Side-chain replacements in a minibinder against a Salinigranum protein

The target is a DUF7344 domain-containing protein from Salinigranum.

Target sequence: MSSHSATVDAQLPTTETGLTADELFGVITTARRRNVLSVLSRHEGSVTLASLASTLEAGDSGQWSTPSVTLHHLVLPELERTNLVNRDGDAVVLTDGGESVAAWLDAVEAS

Starting binder sequence: MSSFLAGFTESEVSELFEAELQEIREKMARTPPGSPKAYKYEQQYRLVLDIKALAIRYLRARQ

Predicted starting complex, target first:
């Protein structure tokens, strides 16, 4: 039986995102960023900041105290700077790069 | 764009992930076994272990 660790079989989406491995690991070390990418990957199109905050709090209220503030000031800025998420007013949407990272996280979890 | 890992040692990265793993263990201890939330925490724990292993392997290869 072929048993491969996630580190051997996982392909970091450096080409799809234009980010280095160092940048990608830097972004995904934070649970809140991973959770945002995951929630957004399950929505068609954009979601409002308020809807995103409500969804995250419902999933893990202990991790998401004051979720609108945390999203706006701490979590979304880095995801925007790395072009994994776009904001348009109240709307938050996953970019193609963000979709690639979310897919990679799913692959790591499944292997 | 600046990277979070560019200035971190292997020890610092390991401690960062261990702190997250400890938080998950504490949440699991407060969660009824076999509940949907306990299952979510178990999945999060496995994901974090795998990400930690990938990050450490990357840092060692960068050396």
């Amino acid at each position: 039986m072929s048993s491969h660790s996630a580190t051997v079989d996982a392909q970091l989406p450096t080409t799809e995102t234009g980010l280095t491995a160092d940048e990608l690991f830097g972004v995904i070390t934070t649970a809140r960023r991973r959770n945002v990418l995951s929630v957004l990957s399950r929505h068609e199109g954009s979601v409002t900041l308020a809807s995103l905050a409500s969804t995250l709090e419902a999933g893990d209220s202990g991790q998401w105290s004051t979720p609108s503030v945390t999203l706006h000031h701490l979590v979304l800025p880095e995801l925007e700077r790395t072009n994994l998420v776009n904001r348009d007013g109240d709307a938050v949407v996953l970019t193609d790069g963000g979709e690639s990272v979310a897919a990679w996280l799913d692959a790591v979890e499944a292997s | 764009m600046s990277s979070f890992l560019a200035g971190f040692t292997e020890s610092e990265v390991s401690e960062l992930f261990e702190a997250e793993l400890q938080e998950i263990r504490e949440k699991m201890a407060r969660t009824p076994p076999g509940s949907p939330k306990a299952y979510k925490y178990e999945q999060q724990y496995r994901l974090v272990l795998d990400i930690k292993a990938l990050a450490i392997r990357y840092l060692r290869a960068r050396q």

All structures and outcomes here are computed from models of the interface rather than measured.

Round 1 applies p.Phe4Leu and p.Leu54Glu to the starting binder, the initial reference. The pair is predicted to hinder binding and is discarded. Binder Phe4, in a loop, rests on target Gly26, while Leu54, in the binder's second helix, lies against target Phe25, Trp104 and Val108. The variant cannot be placed reliably, perhaps because a charged glutamate is costly to bury among nonpolar side chains.

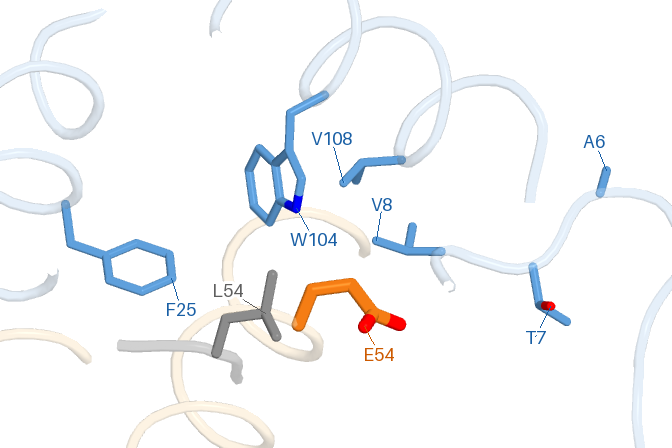
The p.Leu54Glu site, with the old side chain gray, the new one orange, and target residues including Phe25, Trp104 and Val108 blue. Here and below, any dashes link polar atoms that lie close in one sampled model; the description keeps to bonds found in a majority of the models.

Round 2 makes p.Asp50Lys and p.Ile51Leu. In short, predicted binding is far better, and this becomes the reference. Binder Lys50 keeps the aspartate's contact with target Val108 and adds a hydrogen bond to the backbone of target Ser111. Binder Leu51 meets target Arg34, as isoleucine does, but also Ile28, Trp104 and Leu105. The binder shifts, losing its Ala6 backbone hydrogen bond to target Asp22. A positive charge near the target's acidic end and broader nonpolar packing could both contribute.

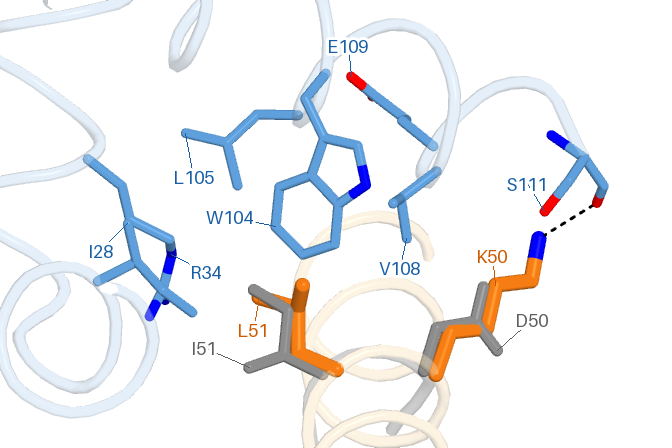
The p.Ile51Leu and p.Asp50Lys sites with target Ile28, Arg34, Trp104, Leu105, Val108 and Ser111.

In round 3, if p.Glu20Gly, p.Lys50Met and p.Leu54Val are made, the binder is expected to bind far worse, so the reference stands. No dependable pose emerges. Glycine cannot keep the salt bridge from binder Glu20 to target Arg34 and may loosen the first helix. Methionine lacks lysine's hydrogen-bonding amino group, and valine has less reach than leucine.

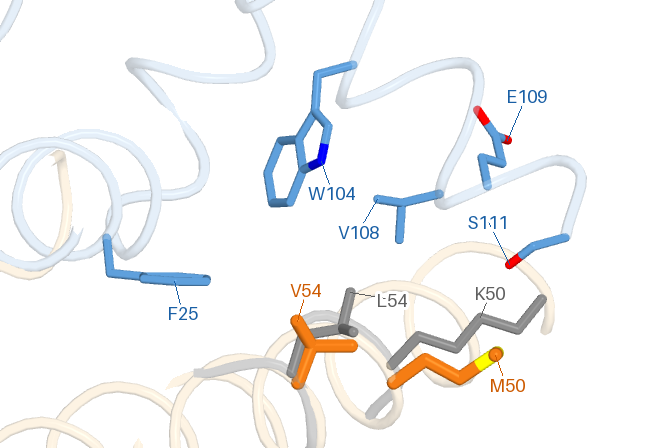
The p.Leu54Val and p.Lys50Met sites, overlaid on the reference pose, with target Phe25, Trp104, Val108 and Ser111.

Round 4 brings p.Leu5Pro and p.Leu59Phe, which are predicted to help binding and are carried forward. Binder loop position 5 only grazes target Glu23 with either residue. In the second helix, Leu59 hardly reaches target Asp22, whereas Phe59 lies against target Asp22 and Phe25, although binder Leu54 loses touch with the latter. The larger ring is a plausible source of the gain, but proline may also stiffen the loop.

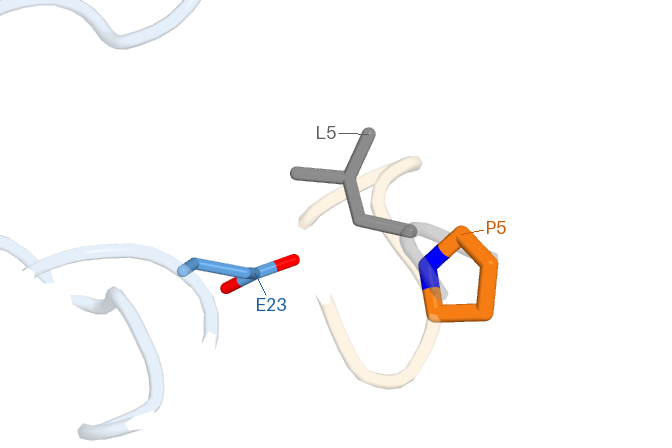
The p.Leu5Pro site with target Glu23.

Round 5 tries p.Glu20Gln and p.Lys50Ile. The computed verdict is worse binding, and neither is kept. Binder Gln20 trades the salt bridge for hydrogen bonds to target Arg34 and the Thr29 backbone. Binder Ile50 still touches target Val108 but loses lysine's hydrogen bonds to the target backbone at Glu109 and Ser111. Neutral side chains seem a poor substitute at one or both sites.

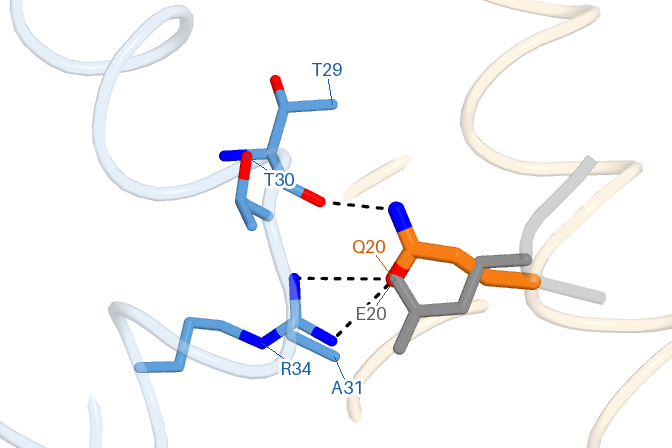
The p.Glu20Gln site with target Thr29, Thr30, Ala31 and Arg34.

With p.Phe17Asn and p.Leu51Trp in round 6, the binder is expected to bind far worse, and the reference stays. Binder Phe17 rests on target Thr29, which asparagine scarcely reaches. Binder Trp51 retains leucine's partners, adds target Ile28 and hydrogen-bonds to target Glu109. However, the binder moves and its Glu20 salt bridge breaks, suggesting that local gains can cost better interactions elsewhere.

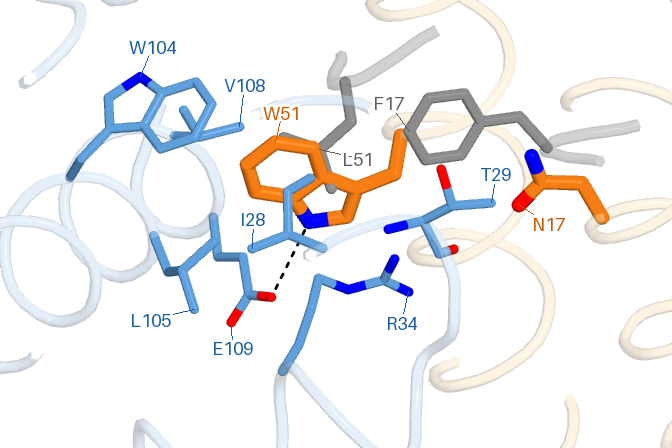
The p.Leu51Trp and p.Phe17Asn sites with target Ile28, Thr29, Arg34, Trp104 and Glu109.

Round 7 combines p.Glu20Lys and p.Leu54Ala, which are predicted to hinder binding severely and are dropped. The variant has no trustworthy placement, so any explanation rests on the old contacts. Binder Lys20 would face the like charge of target Arg34, and binder Ala54 is probably too short to cover target Val108.

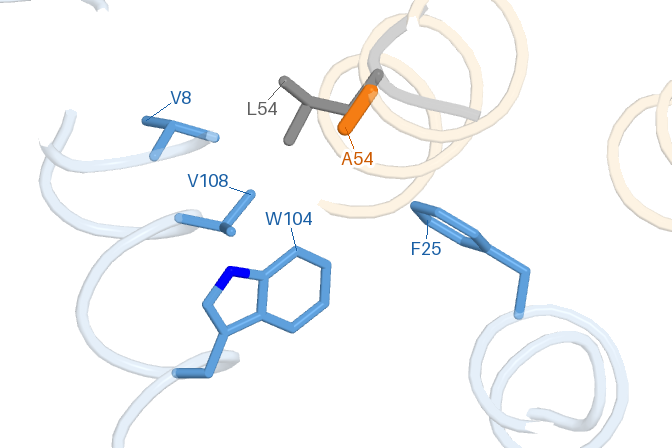
The p.Leu54Ala site, overlaid on the reference pose, with target Val8, Phe25, Trp104 and Val108.

Round 8 makes p.Val13Met and p.Glu20Tyr. In brief, modelled binding is far worse, leaving the reference unchanged. Binder position 13 is marginal to the interface either way. Binder Tyr20 leans on target Thr29 but gives up the salt bridge to target Arg34, again pointing to a preference for negative charge here.

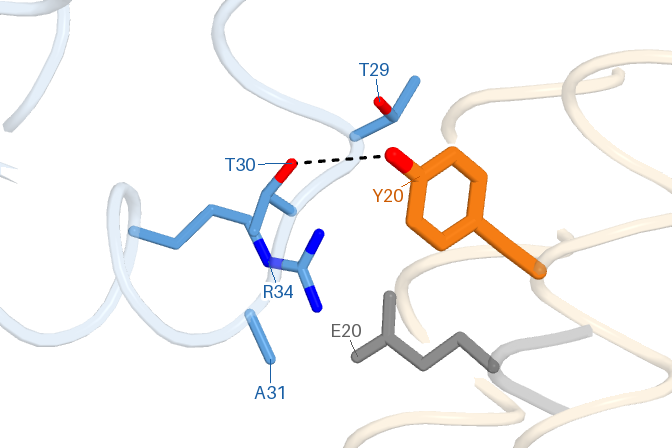
The p.Glu20Tyr site with target Thr29, Thr30, Ala31 and Arg34.

If p.Leu51Ile and p.Phe59Leu restore two starting residues, as in round 9, the binder is expected to bind about equally well, and the reference is retained. Binder Ile51 touches only target Arg34, and binder Leu59 has no lasting contact. The pose shifts, however, bringing binder Phe4 onto target Phe25 and Thr29 and pairing binder Lys27 with target Asp60, which may compensate. Leu51 and Phe59 thus look dispensable as a pair, hinting that binder Lys50 and Pro5 account for more of the earlier gains than contacts alone suggest.

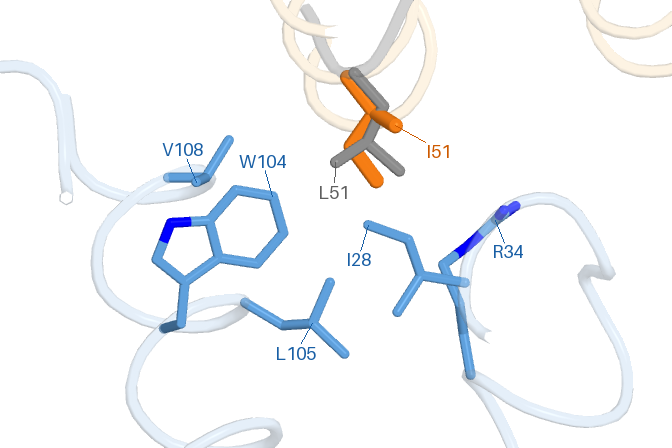
The p.Leu51Ile site with target Ile28, Arg34, Trp104, Leu105 and Val108.

Round 10 introduces p.Leu47Trp and p.Ala55Met, which hinder binding in the prediction and are set aside. Binder Trp47 adds target Arg34 and Leu105 to leucine's partners, Val108 and Glu109. Binder Met55 extends beyond target Phe25 to Ile28 and Thr29. Meanwhile binder Tyr58 loses target Leu12, and binder Phe59 loses target Asp22. The added bulk may keep the end of the helix from seating properly.

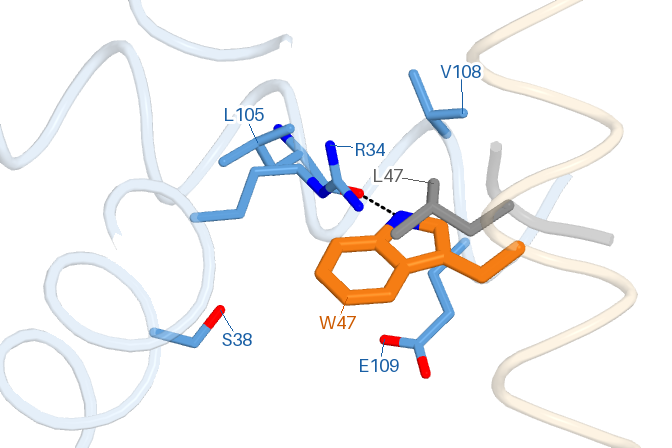
The p.Leu47Trp site with target Arg34, Leu105, Val108 and Glu109.

Round 11 makes p.Ala6Thr, p.Thr31Tyr and p.Lys40Tyr. The upshot is better predicted binding, and all three enter the reference. Binder Thr6 and Tyr31 only brush the target. Where binder Lys40 hydrogen-bonds to the backbone of target Gly59, Tyr40 lies along target Asp60 and Ser61 and hydrogen-bonds to Gln63 in the same loop. A broad ring with a polar tip seems suited to this polar surface, though its effect is not isolated.

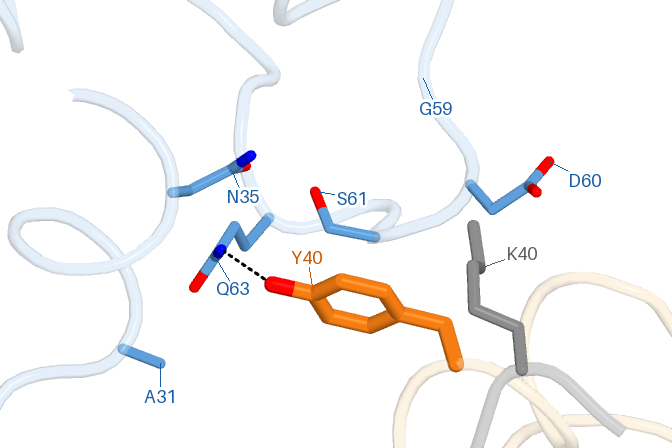
The p.Lys40Tyr site with target Gly59, Asp60, Ser61 and Gln63.

Given p.Tyr58Glu and p.Arg62Gln in round 12, the binder is expected to bind far worse, and both are rejected. Binder Glu58 keeps tyrosine's contacts with target Leu12 and Ala21 and adds Phe25, but these nonpolar partners offer its charge little. Binder Gln62 loses arginine's salt bridge to target Asp22. Either change could explain the decline.

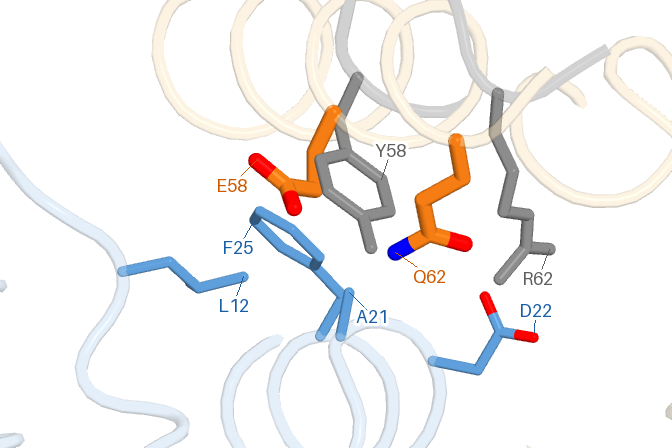
The p.Tyr58Glu and p.Arg62Gln sites with target Leu12, Ala21, Asp22 and Phe25.

Round 13 pairs p.Ser2Gln with p.Tyr40Asn, which are predicted to hinder binding and are not adopted. Binder position 2 loses only a glancing contact with target Arg81. Binder Asn40 keeps none of tyrosine's hold on the target loop, and neighboring Tyr41 lets go of target Ser61. This supports a role for the ring's size and reach.

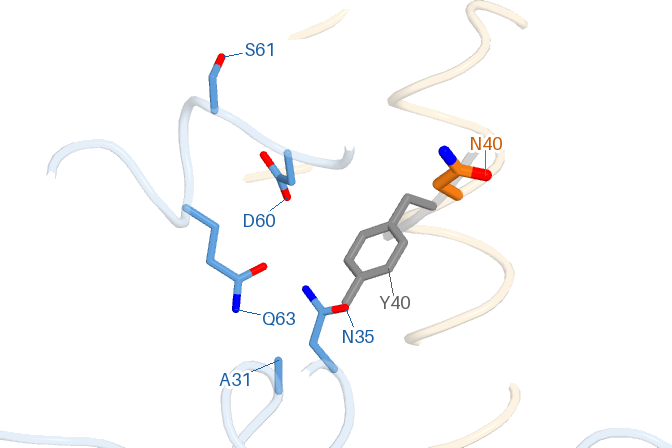
The p.Tyr40Asn site with target Asp60, Ser61 and Gln63.

Round 14 tests p.Lys50Ile and p.Tyr58Phe. Put briefly, computed binding is far worse, and the reference holds. Binder Ile50 again forfeits the hydrogen bonds to the target backbone, while binder Phe58 keeps target Leu12 but loses Ala21. The binder's Glu20 salt bridge also disappears, so the cost cannot be assigned to the missing hydroxyl alone.

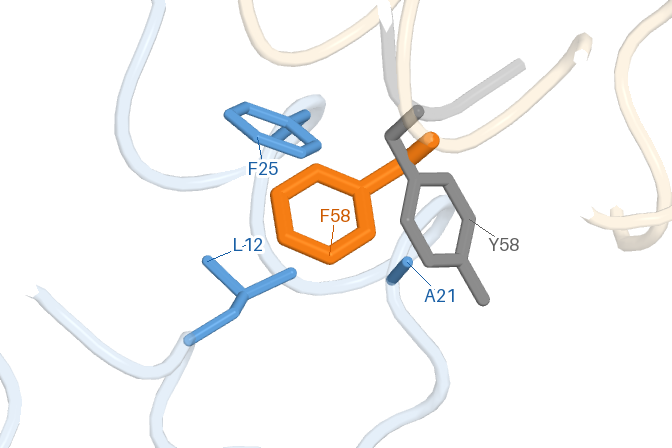
The p.Tyr58Phe site with target Leu12, Ala21 and Phe25.

In round 15, with p.Ser3Gly, p.Lys37Glu and p.Tyr58Glu, the binder is expected to bind far worse, so none is retained. Binder Gly3 loses a faint contact with target Arg81, and binder Glu37 loses lysine's contacts with target Ser61 and Gly62, possibly through repulsion by nearby Asp60. Binder Glu58 still meets target Leu12 and Ala21, but a preserved contact need not be a favorable one.

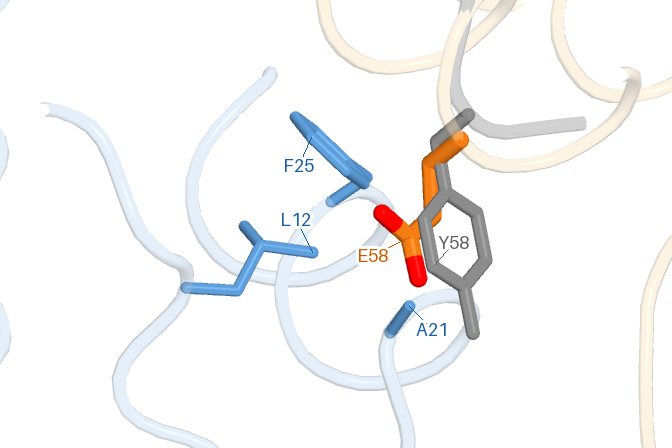
The p.Tyr58Glu site with target Leu12, Ala21 and Phe25.

Round 16 applies just p.Lys37Glu and p.Tyr58Glu, which are predicted to hinder binding greatly and are discarded. Binder Glu37 merely skims target Ser61, binder Glu58 loses target Leu12, and the binder's Glu20 salt bridge breaks. The two glutamates therefore suffice for a large predicted loss without the replacement at position 3.

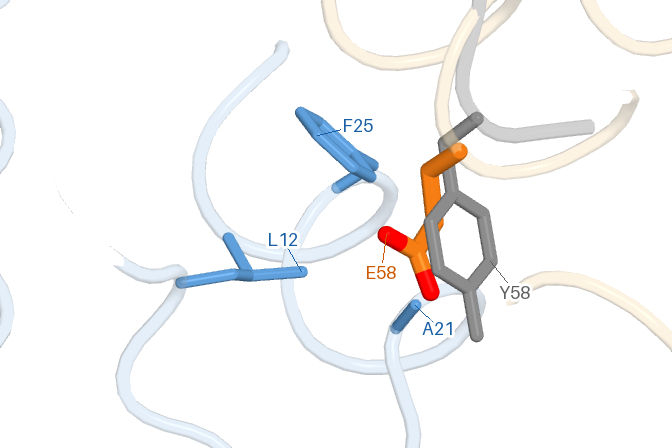
Target Leu12, Ala21 and Phe25 around the p.Tyr58Glu site.

Round 17 makes p.Pro36Lys, p.Lys50Glu and p.Tyr58Glu. In short, predicted binding is far worse, and the reference remains. Binder position 36 hardly touches target Asp60 either way. Binder Glu50 loses lysine's hydrogen bonds and brings negative charge near target Glu109, while binder Glu58 again loses target Leu12. The salt bridge from binder Arg57 to target Asp9 also goes. Added acids appear ill suited to this largely acidic target.

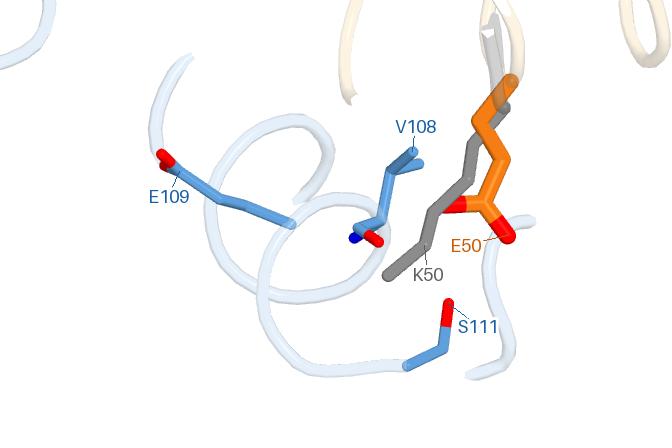
The p.Lys50Glu site with target Val108, Glu109 and Ser111.

The best design is the reference from round 11, carrying p.Leu5Pro, p.Ala6Thr, p.Thr31Tyr, p.Lys40Tyr, p.Asp50Lys, p.Ile51Leu and p.Leu59Phe. Its interface is modelled with confidence, and it is predicted to bind far better than the start.

Final binder sequence: MSSFPTGFTESEVSELFEAELQEIREKMARYPPGSPKAYYYEQQYRLVLKLKALAIRYFRARQ

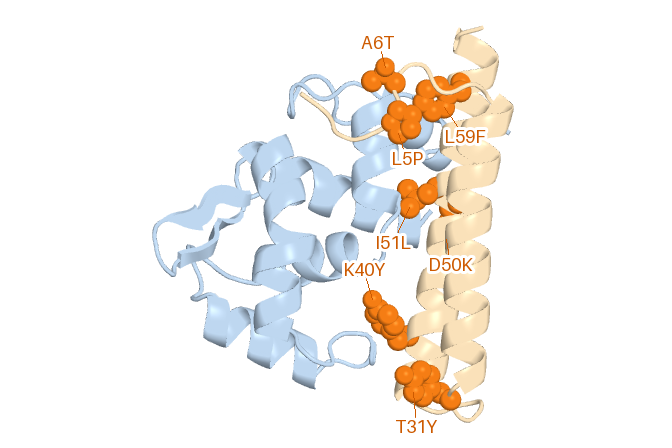
The final complex, with the target pale blue, the binder pale orange and side chains that differ from the start as orange spheres.

The predictions favor a nonpolar face on the binder's second helix, where Leu47, Leu51, Leu54, Ala55 and Phe59 cover target Phe25, Ile28, Trp104, Leu105 and Val108, helped by Phe17 from the binder's first helix. Isoleucine at 51 with leucine at 59 serves about as well. Around this core they favor binder Glu20 opposite target Arg34, binder Lys50 at the target's C-terminal backbone, and binder Arg62 opposite target Asp22. They also favor binder Tyr58 against target Leu12 and Ala21, and binder Lys37 and Tyr40 along the target loop from Asp60 to Gln63.

The changes to avoid in the binder, all inferred from combined replacements, are removing the charge at 20, 50 or 62, shrinking or charging Leu54, adding bulk at 47, 51 or 55, giving up the rings at 17 or 40, and placing acids at 37, 50 or 58. Across these models, matching size and charge to the target counts for more than simply adding contacts.